Q: The site on this target, an anti-sigma factor antagonist from the Bacteroidota/Chlorobiota group, mixes an exposed strand edge, greasy side chains and several glutamates. How does an antibody Fv satisfy all three?
The target is: MHNPSVMSFSVEPLNAETVVIRVGKALDFRNAAEFKAICQEQVQNGVRNFILDFSETGILDSTGLGAIFSLYRQVSPRNGQVVFASVSRPVQVVVQLTRTYKVFRQFPTVEAAQEALQQT
The starting Fv is: VH: QVQLVQSGAEVKKPGSSVKVSCRASGGTLDNYLISWVRQAPGQGLEWMGGISLIYGTTHYAQKFQGRVTITADASTSTAYMELSSLRSEDTAVYYCARALILKIRGYILGIGSLAYWGQGTLVTVSS VL: AIRMTQSPSSVSASVGDRVTITCRASQSSSNLLAWYQQKPGKAPKLLIYSASTLQSGVPSRFSGSGSGTDFTLTISSLQPEDFATYYCQQYYNRKFTFGPGTKVDIK

The two are predicted to dock like this:
Amino acid sequence: MHNPSVMSFSVEPLNAETVVIRVGKALDFRNAAEFKAICQEQVQNGVRNFILDFSETGILDSTGLGAIFSLYRQVSPRNGQVVFASVSRPVQVVVQLTRTYKVFRQFPTVEAAQEALQQT
Amino acid sequence: QVQLVQSGAEVKKPGSSVKVSCRASGGTLDNYLISWVRQAPGQGLEWMGGISLIYGTTHYAQKFQGRVTITADASTSTAYMELSSLRSEDTAVYYCARALILKIRGYILGIGSLAYWGQGTLVTVSS
Amino acid sequence: AIRMTQSPSSVSASVGDRVTITCRASQSSSNLLAWYQQKPGKAPKLLIYSASTLQSGVPSRFSGSGSGTDFTLTISSLQPEDFATYYCQQYYNRKFTFGPGTKVDIK
């Protein structure tokens, strides 16, 4: 089922406390542990705000959502945030069905998310 | 390995528009900004805006908002910068450039500095 | 908008000299600052990113330091090929602002 050309996660530091994680094609049981490890490394380096870019993402399952909630629990005590950017139609269906929108703010673009995080 | 090749020099009249192309090849092309930077004769570097080559998402410097349009054609790995209502002070060399990326085990790290530059395109605006 | 300044605007120096160029941002850049070298008629070349990290292929006589608002590029022993203009650039929060440049002339 995997496309051999599927890219790894991308990390882009925006500032000392904020990164953008480009999720790529999928966040699911196959790569959720890798996502958690990457995010944990960022948290240990002082990052507490995460913008998750879903613009290319076609698959999000319960294991992937669990990894996102694990990240949320790590950063919330430090007044950190996890927000979604450019949520694709397939991911939006999952977000709506699971009511994940009640926990994670969504923005149409990474730029909009970045501006919202800087204002606070 | 990463190459950015720009279209040739242009001479334009005031009030017209110019469209410069930037074709990216080599390396991993699928996720980072192509920026446009200009330099008037004897002047410094001025960032104009950028586009994600794959996603088409644009960002503009406030100075150029409304006069510059940056587009991309993912099928040809080409970005375009169009500057309208040209004036003599728009005479400059126009560069495209791509942000530095680093491949790390398990992920790609995007560095916002501009590691790869096109050869530049001279645009001369004269009557 | 973030303003960037550089000092000095120009310098004349001899081969072997230590040259120091400073860059100041009007707001904190953290360490998200780059240095570029530009020779006449050529595109800029990235020297340093993340304030102090040397780009691959750049000679070790170049170094960068600083964080926040104040940054320094140092050429420890100036060579004839170092005649160029040097630019700093902030890329904090995807806001890309270049400094005005420092011209280094070799006597």
């Amino acid at each position: 089922m995997h496309n051999p050309s599927v890219m790894s996660f991308s990390v882009e530091p925006l500032n000392a406390e904020t990164v953008v994680i480009r999720v790529g094609k999928a966040l699911d049981f196959r790569n959720a542990a890798e996502f958690k490890a990457i995010c944990q490394e960022q948290v240990q380096n002082g990052v507490r705000n995460f913008i998750l870019d879903f613009s290319e993402t076609g698959i999000l399952d319960s294991t992937g959502l669990g990894a996102i909630f694990s990240l949320y629990r790590q950063v919330s005590p430090r007044n950190g945030q996890v927000v979604f950017a450019s949520v694709s139609r397939p991911v939006q269906v999952v977000v709506q069905l699971t009511r994940t929108y009640k926990v994670f703010r969504q923005f149409p673009t990474v730029e909009a998310a970045q501006e919202a995080l800087q204002q606070t | 390995q990463v190459q950015l090749v720009q279209s040739g020099a242009e001479v334009k009249k005031p009030g017209s528009s110019v469209k410069v192309s930037c074709r990216a090849s080599g390396g991993t092309l699928d996720n980072y900004l192509i920026s446009w930077v200009r330099q008037a004769p004897g002047q410094g570097l001025e960032w104009m805006g950028g586009i994600s080559l794959i996603y088409g998402t644009t960002h503009y410097a406030q100075k150029f908002q409304g006069r510059v349009t940056i587009t991309a054609d993912a099928s040809t790995s080409t970005a375009y910068m169009e500057l309208s209502s040209l004036r003599s002070e728009d005479t400059a060399v126009y560069y495209c450039a791509r942000a530095l990326i680093l491949k790390i085990r398990g992920y790609i790290l995007g560095i916002g500095s501009l590691a790869y530059w096109g050869q530049g395109t001279l645009v001369t605006v004269s009557s | 908008a973030i303003r960037m300044t550089q000092s000095p605007s120009s310098v004349s120096a001899s081969v072997g000299d230590r040259v120091t160029i400073t860059c100041r941002a009007s707001q904190s850049s953290s360490n998200l600052l780059a240095w570029y070298q530009q020779k006449p008629g050529k595109a800029p070349k990235l020297l340093i990113y993340s304030a102090s990290t040397l780009q691959s292929g750049v000679p070790s006589r170049f170094s960068g330091s600083g964080s926040g608002t104040d940054f320094t590029l140092t050429i420890s022993s100036l060579q004839p090929e170092d005649f160029a203009t040097y630019y700093c650039q902030q890329y904090y929060n995807r806001k890309f602002t270049f400094g005005p440049g420092t011209k280094v002339d070799i006597k």

A: The structures and outcomes here are all computed, not measured. Numbering runs sequentially along each chain. At the start, heavy-chain CDR-H3 pairs backbone to backbone with target F9 and V11, while light-chain R94 forms salt bridges with target E12 and E111.

Q: The first trial is light-chain L32D. The leucine grazes target P13, L14 and N15. How would this change predicted engagement?

A: It weakens it greatly, and no reliable pose emerges. A carboxylate is probably costly to bury against this largely nonpolar patch. The start remains the working design.

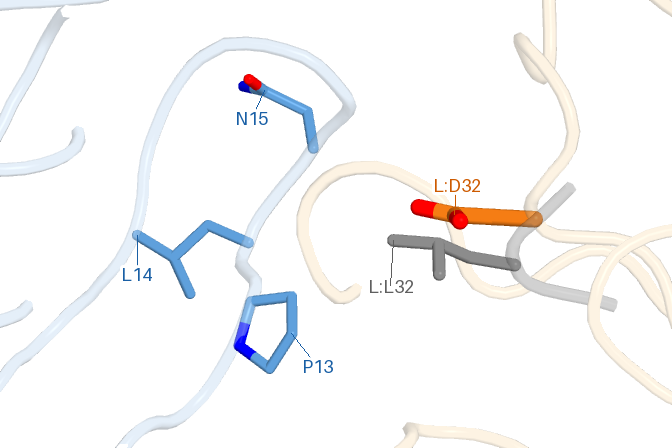
Light-chain L32D by target P13, L14 and N15, with the old side chain gray, the new one orange and target residues blue. Throughout, dashed lines are the polar contacts of just the one model drawn; the text counts only contacts that most of the models share.

Q: Heavy-chain S52, in CDR-H2, has no stable target contact. Is S52R a predicted improvement or a regression?

A: An improvement, and it joins the working design. The arginine forms a salt bridge with target E12, which apparently outweighs the like charge of nearby target R22. Heavy-chain R105 also pairs with target E41.

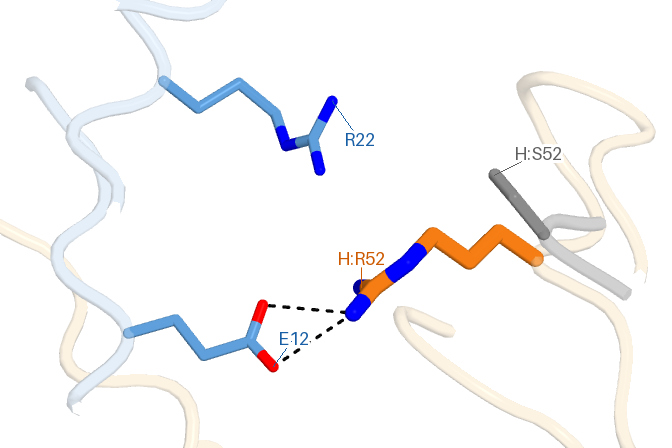
Heavy-chain S52R by target E12 and R22.

Q: Heavy-chain N31, in CDR-H1, has no lasting contact in the working design. Is N31D expected to harm or help the complex?

A: Neither, so it is set aside. The aspartate hydrogen-bonds to target S10, while heavy-chain R105 loses its salt bridge. The two may cancel.

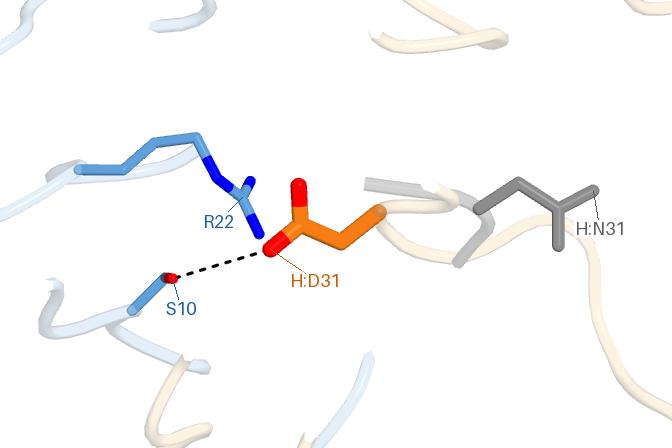
Heavy-chain N31D by target S10 and R22.

Q: Heavy-chain H59 lies against target E111 and hydrogen-bonds to it. Does H59R hurt predicted binding?

A: No, it is essentially unchanged, and H59 stays. Arginine forms a salt bridge with E111, and the heavy-chain R105 bridge again disappears. Replacing an existing polar contact may leave little to gain.

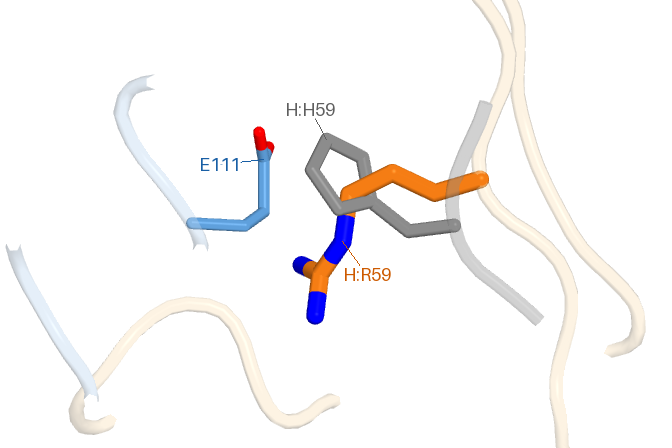
Heavy-chain H59R by target E111.

Q: Consider heavy-chain L29M with light-chain Y92T. L29 has no regular contact, and Y92 rests on target N15. Do they raise, lower or preserve predicted binding?

A: They raise it, and both are kept. M29 still has no regular contact, and T92 only brushes target L14. Light-chain S30 now meets target A16, while heavy-chain R105 loses its bridge. The light chain may settle better, but the contacts don't show which edit matters.

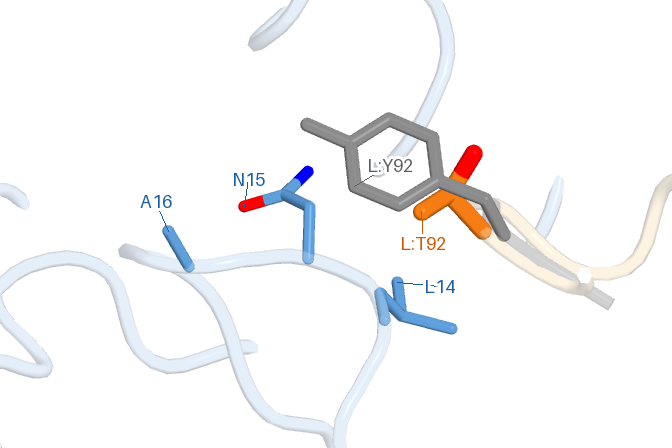
Light-chain Y92T by target L14, N15 and A16.

Q: Next come heavy-chain N31K and Y107T. N31 has no lasting contact, while Y107 covers target F9, V11 and I38 and hydrogen-bonds to E41. How would modelled engagement change?

A: It weakens, and both are dropped. K31 presses against the like-charged target R22, and T107 retains only I38. Repulsion, lost packing or both could be responsible.

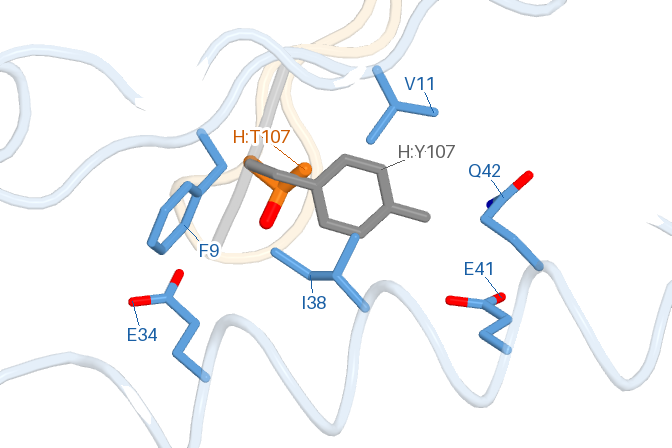
Heavy-chain Y107T by target F9, V11, E34, I38, E41 and Q42.

Q: Heavy-chain G110 makes a backbone hydrogen bond with target V11. Is G110H an improvement or a regression in predicted binding?

A: An improvement, carried forward. Histidine preserves the backbone bond and lies against target E12. It probably fills space that glycine leaves empty without disturbing the strand pairing.

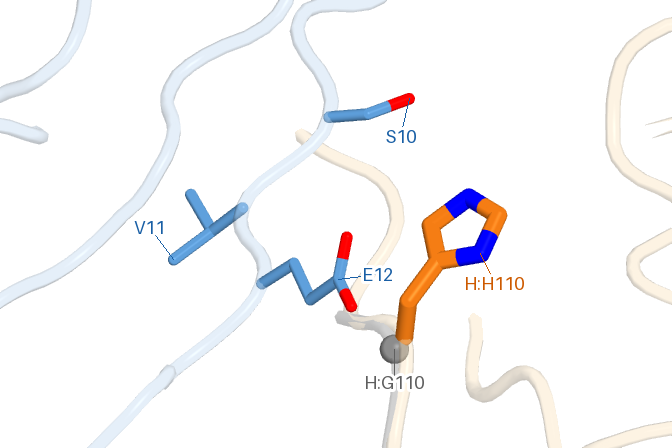
Heavy-chain G110H by target S10, V11 and E12.

Q: Heavy-chain Y107 sits on target F9, V11 and I38, and I108 pairs with the backbone of F9 and V11. Are Y107N and I108V together predicted to be harmful or helpful?

A: Harmful, so neither is kept. N107 touches target F9 and I38 and hydrogen-bonds to E34 and the F9 backbone, but loses V11. V108 keeps the pairing and touches target S10. Heavy-chain Y55 and R105 gain polar contacts with target R22 and E34, respectively. These additions seem not to repay the smaller nonpolar surface, though the two edits can't be separated.

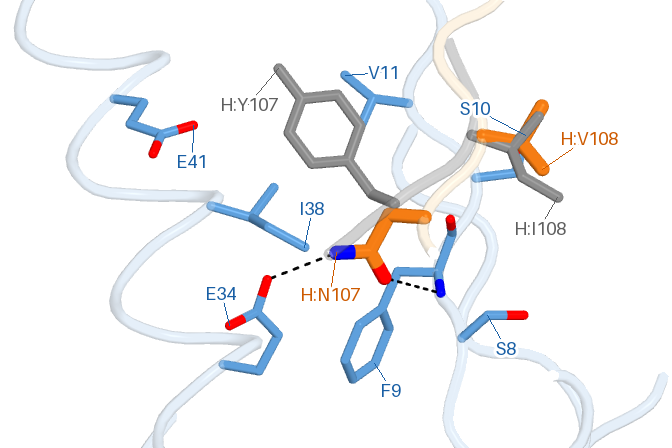
Heavy-chain Y107N and I108V by target S8, F9, S10, V11, E34, I38 and E41.

Q: In light-chain CDR-L1, S30 touches target A16, and L32 now sits against L14 and N15. Does combining S30W and L32M hurt predicted binding?

A: No, it helps, and both enter the working design. W30 covers target N15 and A16, while M32 spans P13, L14 and N15. A broad ring and a flexible nonpolar chain plausibly bury more of this stretch.

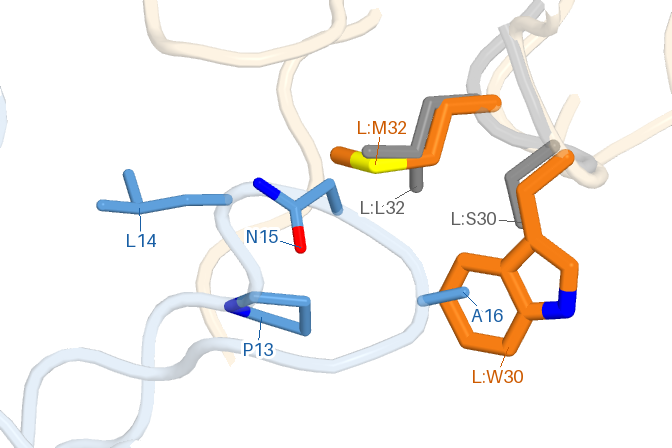
Light-chain S30W and L32M by target P13, L14, N15 and A16.

Q: Consider heavy-chain Y107N with L109Y. Y107 contacts target F9, V11, I38 and E41, and L109 contacts V11 and P13. Is predicted binding raised, lowered or preserved?

A: Preserved, and the working design stands. N107 again touches target F9 and I38 and bonds to E34 and the F9 backbone. Y109 rests on V11 and takes over the hydrogen bond to E41, while heavy-chain H110 gains one to target S10. The new tyrosine may compensate for the old.

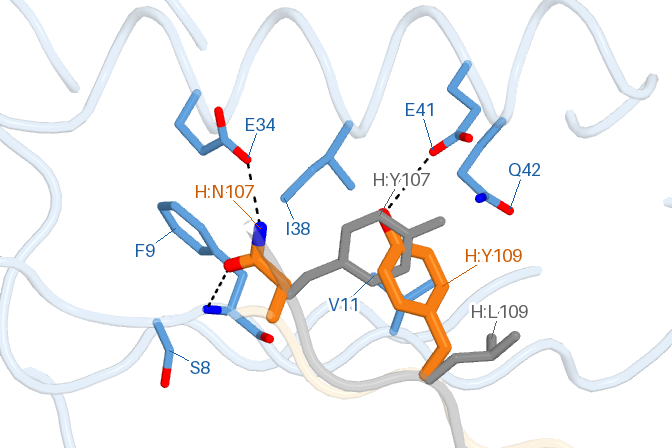
Heavy-chain Y107N and L109Y by target S8, F9, V11, E34, I38, E41 and Q42.

Q: Heavy-chain I108 pairs with target F9 and V11 and touches S10, and light-chain M32 spans target P13 to N15. How would I108V with M32L change computed engagement?

A: It weakens, so both are discarded. V108 keeps the same contacts, but L32 reaches only target L14. That suggests methionine's reach matters, although valine's smaller size may contribute.

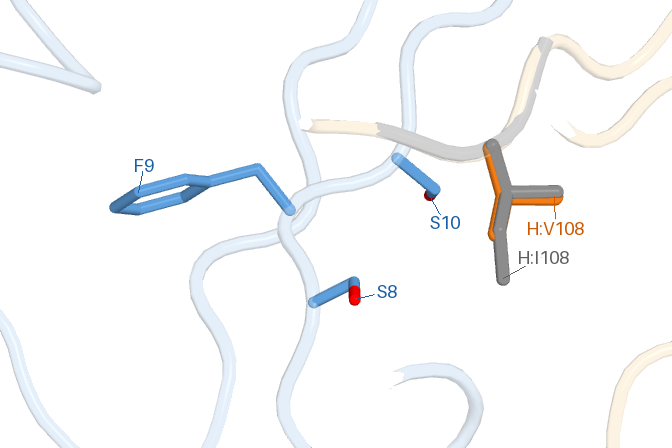
Heavy-chain I108V by target S8, F9 and S10.

Q: Heavy-chain I101, in CDR-H3, has no persistent target contact. Is I101P a predicted improvement or a regression?

A: A large regression, and I101 stays. Proline makes no persistent contact either, yet the pose shifts. Its rigid ring and missing backbone NH may distort the loop that pairs with the target.

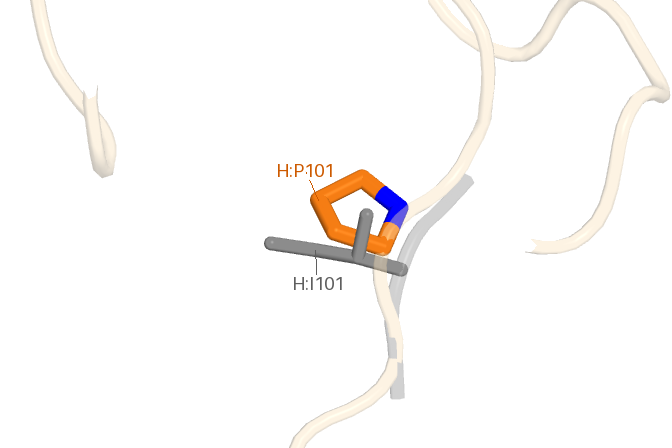
Heavy-chain I101P, with no target residue close enough to draw.

Q: Heavy-chain G112, in the same loop, also lacks a stable contact. Is G112H expected to be harmful or helpful?

A: Roughly neutral, and it is not adopted. Histidine touches and hydrogen-bonds to target E12. With heavy-chain R52 and H110 and light-chain R94 already there, another partner may add little.

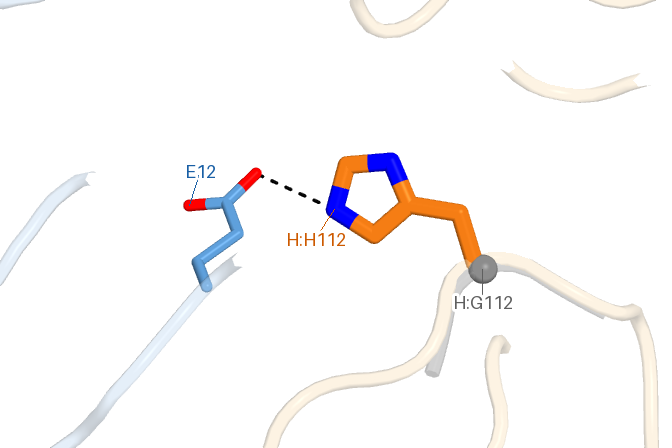
Heavy-chain G112H by target E12.

Q: Light-chain T92 just brushes target L14. Does T92L hurt predicted binding?

A: No, it is about the same, and T92 stays. Leucine rests on target N15 and heavy-chain D30 gains a hydrogen bond to target N3, but light-chain M32 loses target P13. The gains and loss may balance.

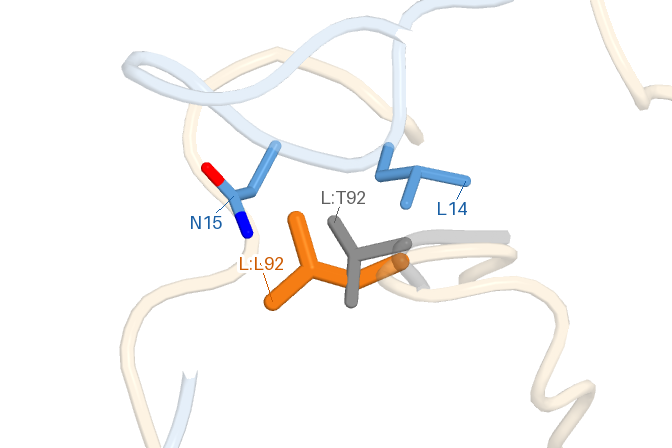
Light-chain T92L by target L14 and N15.

Q: Which design is best overall?

A: The one with heavy-chain L29M, S52R and G110H and light-chain S30W, L32M and Y92T. It is predicted to bind far better than the start, with a confidently modelled interface.
Its sequence is: VH: QVQLVQSGAEVKKPGSSVKVSCRASGGTMDNYLISWVRQAPGQGLEWMGGIRLIYGTTHYAQKFQGRVTITADASTSTAYMELSSLRSEDTAVYYCARALILKIRGYILHIGSLAYWGQGTLVTVSS VL: AIRMTQSPSSVSASVGDRVTITCRASQSSWNMLAWYQQKPGKAPKLLIYSASTLQSGVPSRFSGSGSGTDFTLTISSLQPEDFATYYCQQYTNRKFTFGPGTKVDIK

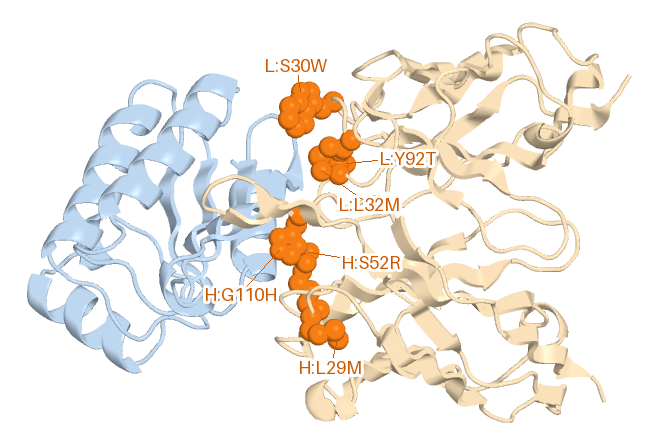
The whole final complex, with the target pale blue, the binder pale orange and the side chains that differ from the start as orange spheres.

Q: What does this target want from a binder?

A: The predictions favor backbone pairing with target F9 and V11 through heavy-chain 108 and 110, with isoleucine and histidine there. Alongside, they favor a tyrosine at heavy-chain 107, or perhaps 109, to cover V11 and reach E41.

They favor arginines at heavy-chain 52 and light-chain 94 for target E12, with the latter also serving E111. For target P13 to A16, they favor large, mostly nonpolar side chains at light-chain 30 and 32, here tryptophan and methionine, while light-chain N93 supplies hydrogen bonds.

They argue against aspartate at light-chain 32 and proline at heavy-chain 101, and more tentatively against lysine at heavy-chain 31 or shrinking heavy-chain 107 and 108 without compensation. Extra polar contacts to glutamates that already have several partners bring no clear predicted gain.